Scientist: What is the target, and where does the binder sit?

Colleague: It is a DUF1801 domain-containing protein from Phnomibacter. The site spans strands and loops rich in aromatic and positively charged side chains.

Scientist: The target sequence is: MAKPNKTSPNSADPMAFLQAAATAAQLPDCLQIAQLLQEATGHPPRMWGDAIVGFGQYHYKYESGREADFMLVGFAPRKSGISLYIYAHIPANEALLRQLGKYKMGRSCITIQQLQHINTVVMQQIAQQTMAHLQAKWPNPGT

The starting design, a 70-residue minibinder, is: MLTKEEKKLVEKFLRELPFGEVDDMGFEELVEVGAEIVKEGPFSSEEFKKFMRKNRKEVEKLVEEYKKED

Backbone model:
């Protein structure tokens, strides 16, 4: 039997979470990122797990029987910086990434130190490309 | 020891998983889901499964390295 996902949606207030978890220096950036990702995706912020603010939802289902709802994009304030879960590995995002600004690329997220270090229009475009890719692959939004 | 091409094959399917899902998957589940993801590649689903099982230890090492890159 497949193991349940640790990152699942919940009803905790994402704004209260950001007030508590982000540092004073990070908080204005986190609030702006939440607004920008809501604008880019058309979805309100929602908590996923105990630390990720996510936007939108898709439902994946593999033939193995593994299935779950998951966020389209999201972000989390971390001690090491702000993690952006916005990047699907597709050619359109490769081109946009060269225009993004100053960041560190991980395998599952992009980390930034301050929002002013990146072009926020490009950040929104990356999120939109990732959302479109996931929705095309997994058109069922789940429940 | 995996060839460069074999490592790229594994990395391709890992990148198509939802963020962080690899942490919740056992090896046989990775084999089955990975075969579904890479069916467009040079391997049939059955060839991919045989490759994964034959190279389990090296694939698991690569998966653990992938998890640590964030």

Colleague: All structures and binding outcomes here come from computation, not measurement. Each mutant is made from and compared with the reference, the best design so far.

Scientist: Binder Glu21, in the loop after helix 1, hydrogen-bonds to target Asn5 and Tyr60 and forms a salt bridge with Arg66. Binder Glu36, in helix 2, lies against target Tyr62 and Glu63, hydrogen-bonding to the latter's backbone. Is the E21F/E36K mutant worse at binding?

Colleague: Yes, it is predicted to be worse, with no reliable placement on the target. Lysine might seem a better neighbour for target Glu63, but it cannot accept a backbone hydrogen bond, which may matter more.

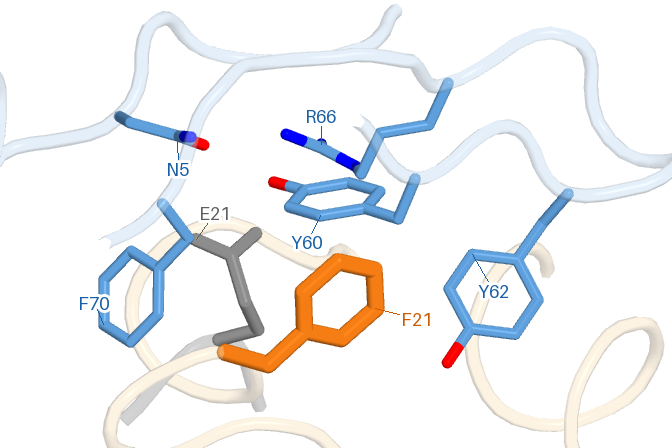
E21F is shown near target Asn5, Tyr60 and Arg66, with the old side chain gray, the new one orange and target residues blue. Each close-up shows one of several predicted models, with close polar atoms joined by dashes; only those that persist from model to model count as bonds in the text.

Scientist: In the binder's tail, Glu69 rests on target Arg107, while Asp70 hydrogen-bonds to target Arg107 and Ser108. Is E69S/D70Q likely to harm binding?

Colleague: No, it is predicted to be neutral. Ser69 only grazes target Arg107, and Gln70 target Ser108 and Cys109, suggesting the original tail contacts contribute little.

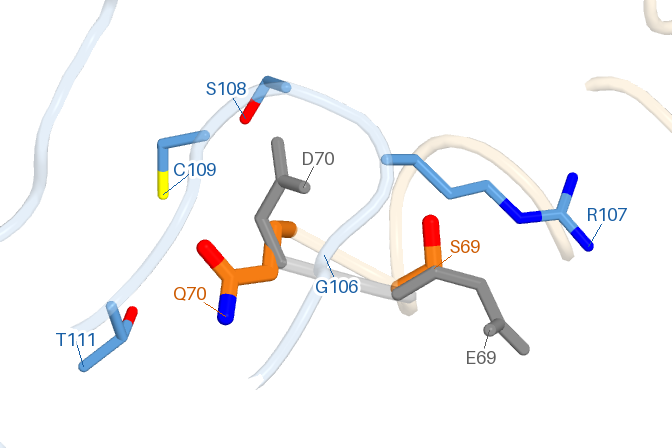
E69S and D70Q appear beside target Arg107, Ser108 and Cys109.

Scientist: P18A changes a loop proline lying against target Tyr60 and Phe70, and E36R replaces the glutamate bonded to target Glu63. Is this mutant worth pursuing?

Colleague: No, predicted binding is worse, and its position is uncertain. Losing either the proline's fit against aromatic rings or the glutamate's hydrogen bond could be responsible.

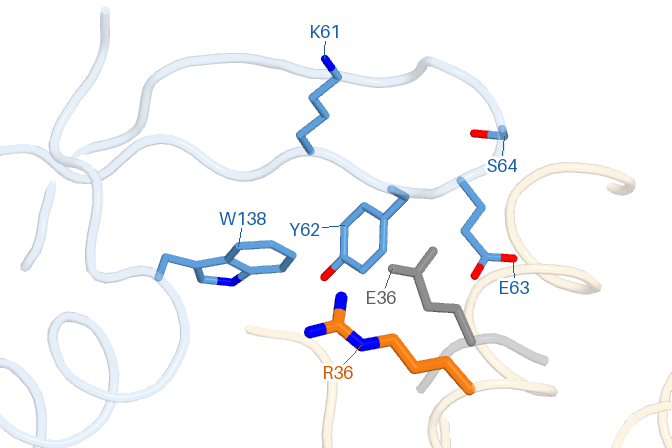
E36R is shown with target Tyr62 and Glu63.

Scientist: Binder Arg15, in helix 1, contacts target His89, while binder Glu65, in helix 3, brushes target Arg107. Does R15S/E65W bind worse?

Colleague: No, it is modelled as equivalent. The serine hydrogen-bonds to target His89 and the tryptophan leans on Arg107, but binder Phe19 loses contact with target Ser108. Gains and losses may cancel.

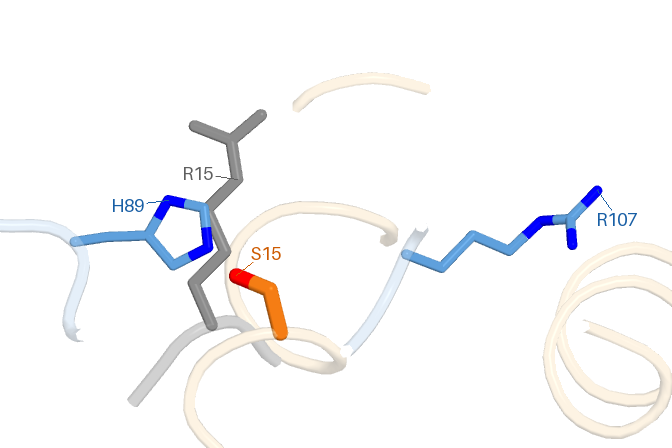
R15S appears with target His89 and Arg107.

Scientist: E36L and E69K replace the glutamates touching target Glu63 and Arg107, respectively. Are they likely to be harmful?

Colleague: Yes, predicted binding is far worse, with no dependable arrangement of the complex. Leucine cannot keep the hydrogen bond, and lysine may repel target Arg107, though their effects cannot be separated.

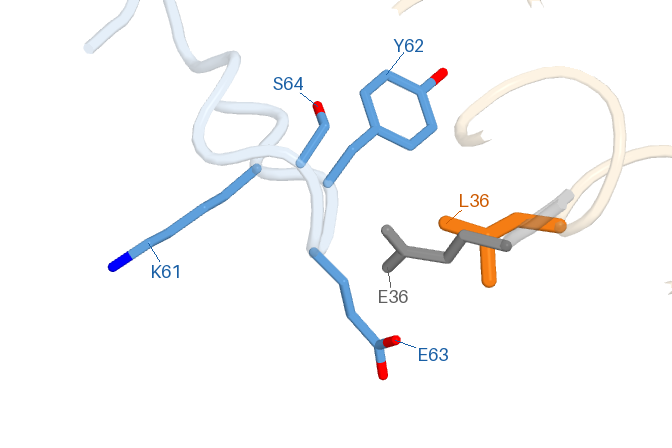
E36L is drawn beside target Tyr62 and Glu63.

Scientist: Binder Glu21 and Glu29, the latter in helix 2, both form salt bridges with target Arg66. Is E21I/E29S worth pursuing?

Colleague: Not for binding, which is predicted to be unchanged. The isoleucine still lies against target Tyr60 and Arg66, while the serine hardly reaches Arg66. Binder Asp23 gains a salt bridge and Tyr66 a hydrogen bond, both with target Arg107, perhaps compensating.

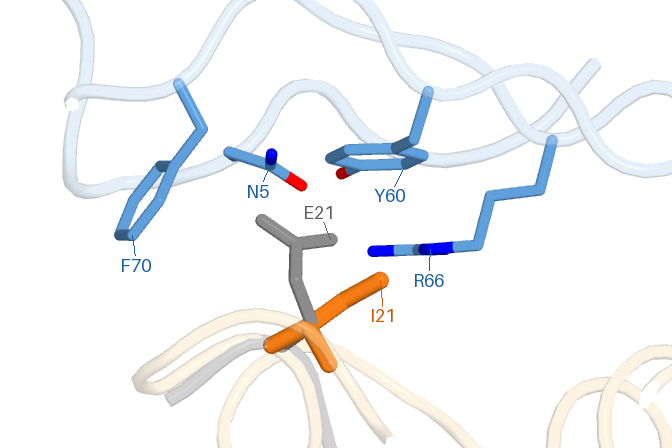
E21I is shown among target Asn5, Tyr60 and Arg66.

Scientist: M25Y changes a loop methionine resting on target Arg66, and E36W the glutamate against target Tyr62 and Glu63. Is this mutant worse at binding?

Colleague: Yes, it is computed to be worse and cannot be placed reliably. The rings may fit poorly, or the glutamate's hydrogen bond may be missed.

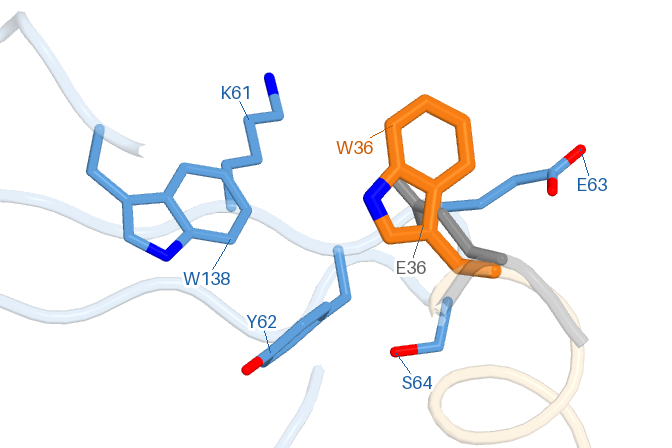
E36W appears with target Tyr62, Glu63 and Trp138.

Scientist: Binder Arg15 touches target His89, and binder Val33, in helix 2, touches target Tyr62. Is R15K/V33I likely to hurt binding?

Colleague: No, the prediction is neutral. Both contacts persist and the isoleucine also reaches target Arg66, while binder Phe19 leaves target Ser108. These conservative substitutions probably preserve the relevant chemistry.

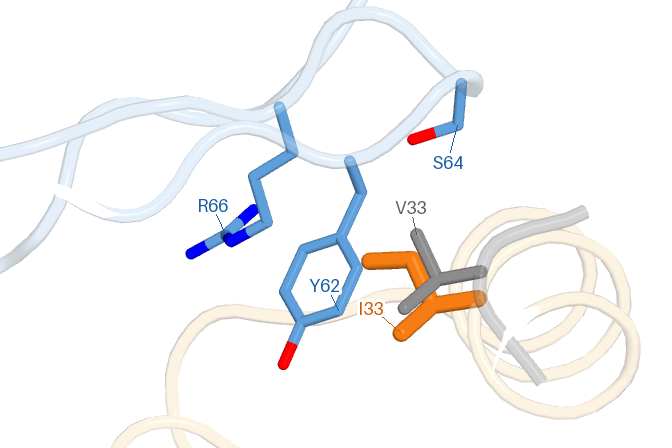
V33I is drawn with target Tyr62, Ser64 and Arg66.

Scientist: R15F and E69M put hydrophobic side chains where charged ones meet target His89 and Arg107. Is that worth pursuing?

Colleague: Yes, it is predicted to bind better and becomes the reference. The phenylalanine sits against target His89, the methionine covers Gly106 and Arg107, and binder Asp23 gains a salt bridge to target Arg107. Better nonpolar packing is plausible, but neither substitution can take sole credit.

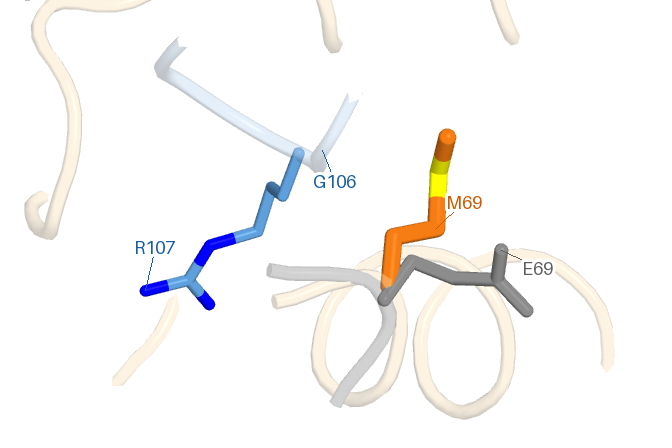
E69M is shown beside target Gly106 and Arg107.

Scientist: Binder Ile37, in helix 2, contacts target Tyr62, and binder Lys39, in the following loop, skims target Glu63. Does I37F/K39H bind worse?

Colleague: Yes, in the prediction it does. The phenylalanine still meets target Tyr62, but the histidine has no lasting contact. Extra bulk, or less positive charge near target Glu63, might be the cost.

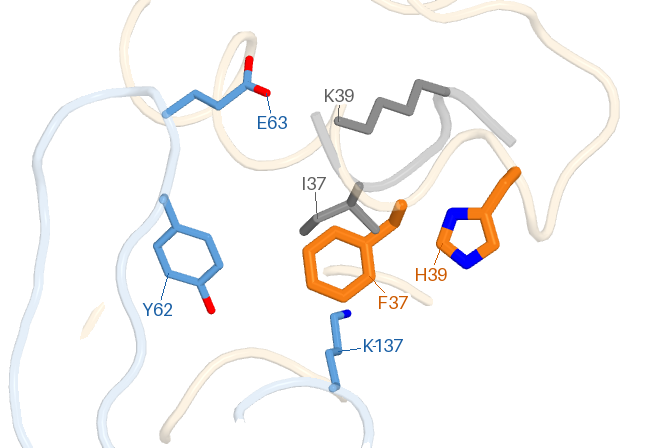
I37F and K39H appear with target Tyr62, Glu63 and Lys137.

Scientist: Binder Glu16, in helix 1, forms a salt bridge with target Lys137. Is E16Y likely to be harmful together with I37M, at the contact with target Tyr62?

Colleague: Yes, it is expected to weaken binding. The tyrosine touches target His89 and hydrogen-bonds to His133, and the methionine retains Tyr62. However, binder Phe19 loses target Ile52, and binder Glu21 its bond to target Asn5, so the loop may sit less well.

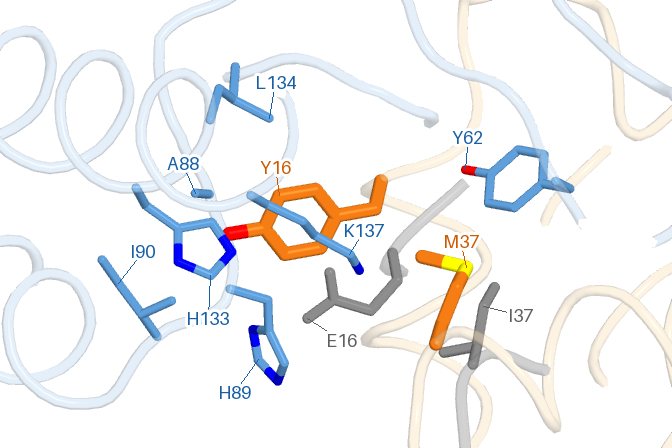
E16Y and I37M are drawn with target Tyr62, His89, His133 and Lys137.

Scientist: E21D shortens the glutamate reaching target Asn5, Tyr60 and Arg66. K67F replaces a helix 3 lysine whose backbone hydrogen-bonds to target Arg107. Is the pair worth pursuing?

Colleague: No, modelled binding is worse. The aspartate keeps the polar contacts but packs less against target Arg66. The phenylalanine scarcely meets target Arg107, and binder Asp23 loses its salt bridge there, suggesting a looser hold on that arginine.

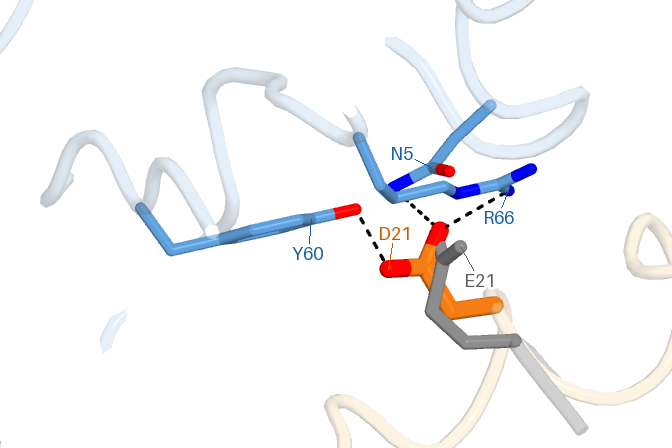
E21D is shown with target Asn5, Tyr60 and Arg66.

Scientist: Binder Glu16 pairs with target Lys137, and binder Leu17, in the loop, lies against target Tyr62. Is E16Y/L17T worse at binding?

Colleague: Yes, it is predicted to be worse. The tyrosine rests on target Lys137, while the threonine only grazes Tyr62. Binder Pro18 loses target Tyr60 and Phe70, and binder Phe19 loses target Ile52. New hydrogen bonds to target Tyr58 and Lys6 apparently cannot replace that packing.

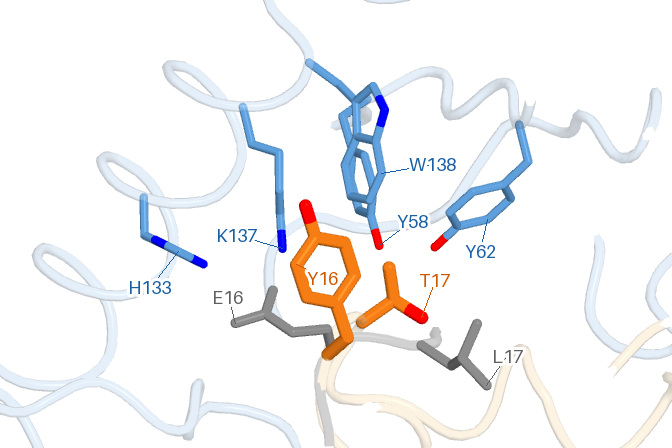
E16Y and L17T appear near target Tyr58, Tyr62 and Lys137.

Scientist: Binder Met25 leans on target Arg66, and binder Glu36 bonds to the backbone of target Glu63. Is M25Q/E36R likely to be harmful?

Colleague: Yes, computed binding is much worse, with no trustworthy placement. Every mutant replacing binder Glu36 fares poorly, which implicates that glutamate, although it never changes alone.

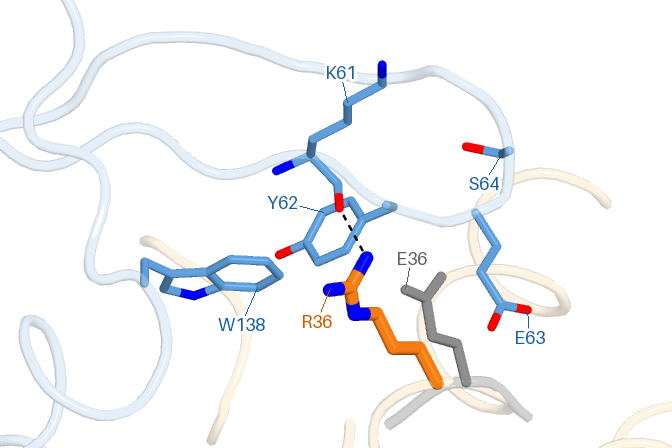
E36R is drawn near target Tyr62, Glu63 and Ser64.

Scientist: P18Y enlarges the residue against target Tyr60 and Phe70, while E29L removes a salt bridge to target Arg66. Is this one worth pursuing?

Colleague: No, it is predicted to bind far worse, and no clear binding mode emerges. Since the alanine mutant also suffers, proline's particular shape may matter, but both come with another substitution.

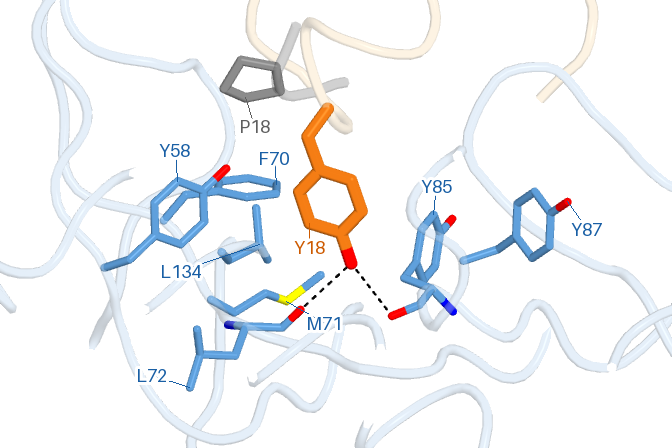
P18Y appears among target Tyr58, Phe70, Tyr85 and Tyr87.

Scientist: E29I and E36K replace the helix 2 glutamates contacting target Arg66 and Glu63. Does this mutant bind worse?

Colleague: Yes, far worse by prediction, leaving its contacts uncertain. Besides removing a hydrogen-bond acceptor, it makes the helix less negative, which may suit this basic site poorly.

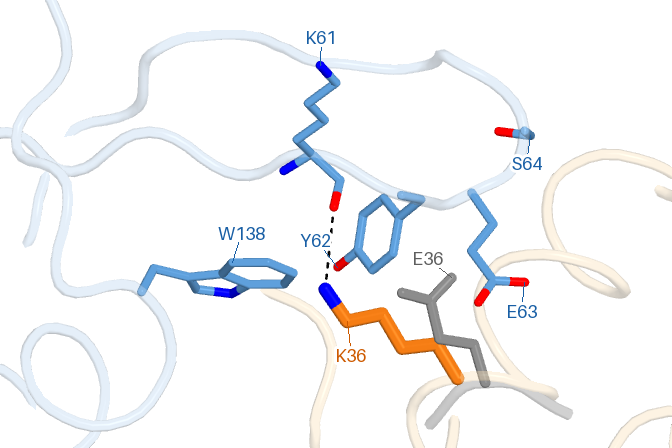
E36K is shown with target Lys61, Tyr62 and Glu63.

Scientist: Binder Glu29 pairs with target Arg66, and binder Tyr66, in helix 3, lies against target Arg107. Is E29Y/Y66S likely to harm binding?

Colleague: Yes, harm is predicted, and the binder's placement is unresolved. Serine is tolerated at binder position 29 in the E21I/E29S mutant, so added bulk there or the missing ring at 66 seems likelier than charge loss alone.

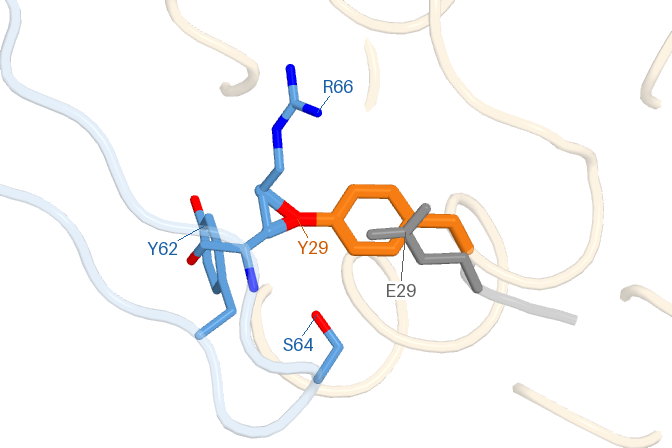
E29Y is drawn beside target Tyr62, Ser64 and Arg66.

Scientist: In the binder's loop, Phe19 contacts target Ile52, Phe70, Tyr85 and Ser108, while binder Asp24 forms a salt bridge with target Arg66. Is F19Y/D24E worth pursuing?

Colleague: Yes, predicted binding improves, making this the reference. The tyrosine trades target Phe70 for Arg107, and the glutamate's backbone hydrogen-bonds to target Arg66. Binder Lys12 now meets target His89, and binder Phe15 reaches target Tyr87 and Met105, although binder Glu16 loses its salt bridge. Together the substitutions may seat helix 1 better.

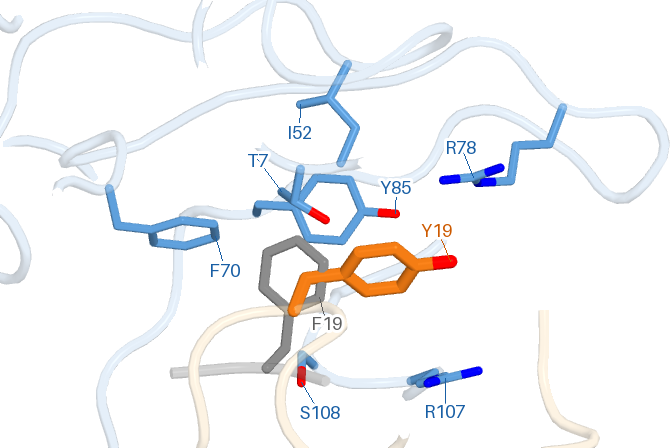
F19Y appears among target Ile52, Phe70, Tyr85, Arg107 and Ser108.

Scientist: Binder Lys12, in helix 1, rests on target His89, while binder Asp70 only brushes target Arg78, Ser80 and Arg107. Is K12I/D70Q worse at binding?

Colleague: No, it is predicted to be far better and becomes the reference. The isoleucine keeps target His89. The glutamine lies against target Arg78, hydrogen-bonds to Ser80 and bonds backbone to backbone with Arg107. Binder Glu16 gains a hydrogen bond to target His89, and binder Pro18 reaches target Tyr62. D70Q is neutral alongside E69S, so the gain may depend on K12I or on the changed surroundings.

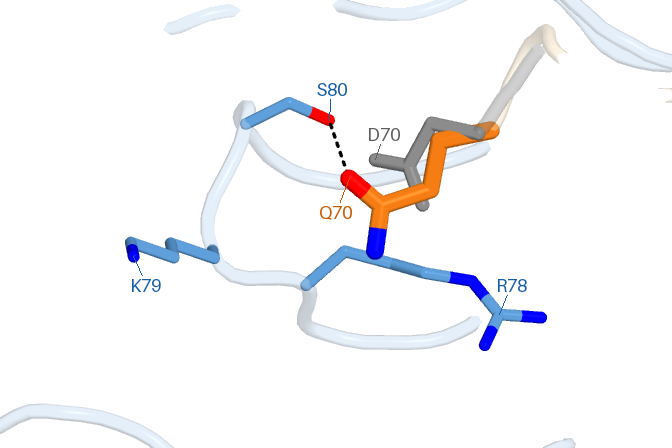
D70Q is shown beside target Arg78, Lys79 and Ser80.

Scientist: Which design is best overall?

Colleague: The one carrying K12I, R15F, F19Y, D24E, E69M and D70Q. It has a confidently modelled interface and is predicted to bind far better than the start. Its sequence is: MLTKEEKKLVEIFLFELPYGEVDEMGFEELVEVGAEIVKEGPFSSEEFKKFMRKNRKEVEKLVEEYKKMQ

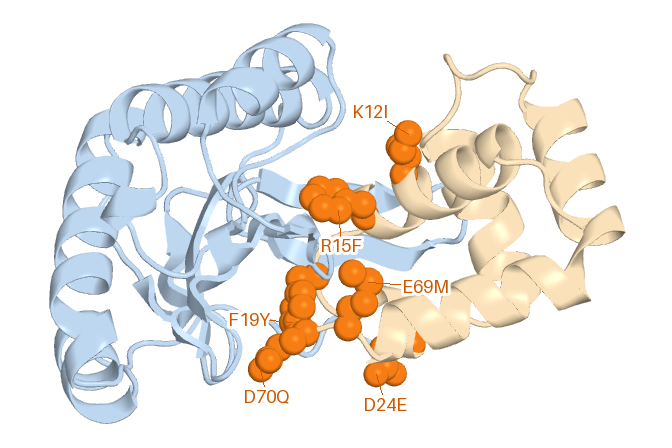
The whole final complex shows the target pale blue, the binder pale orange and side chains that differ from the start as orange spheres.

Scientist: So what does this target want from a binder?

Colleague: The predictions favor hydrophobic side chains at binder positions 12 and 15, around target His89, and a loop that lays Pro18 and an aromatic residue 19 against the target's strands. At the binder's far end, they favor Tyr66, Met69 and Gln70 around target Gly106 to Ser108, with the glutamine also reaching target Ser80. Acidic binder residues complement target Arg66 and Arg107, although the salt bridges from binder positions 21 and 29 appear replaceable.

They also favor keeping binder Glu36 as a hydrogen-bond acceptor for the backbone of target Glu63, despite the like charges. They argue against basic or hydrophobic replacements there, and against disturbing binder Glu16, Pro18 or Ile37. Because the substitutions all come in pairs, each single-position preference remains an inference.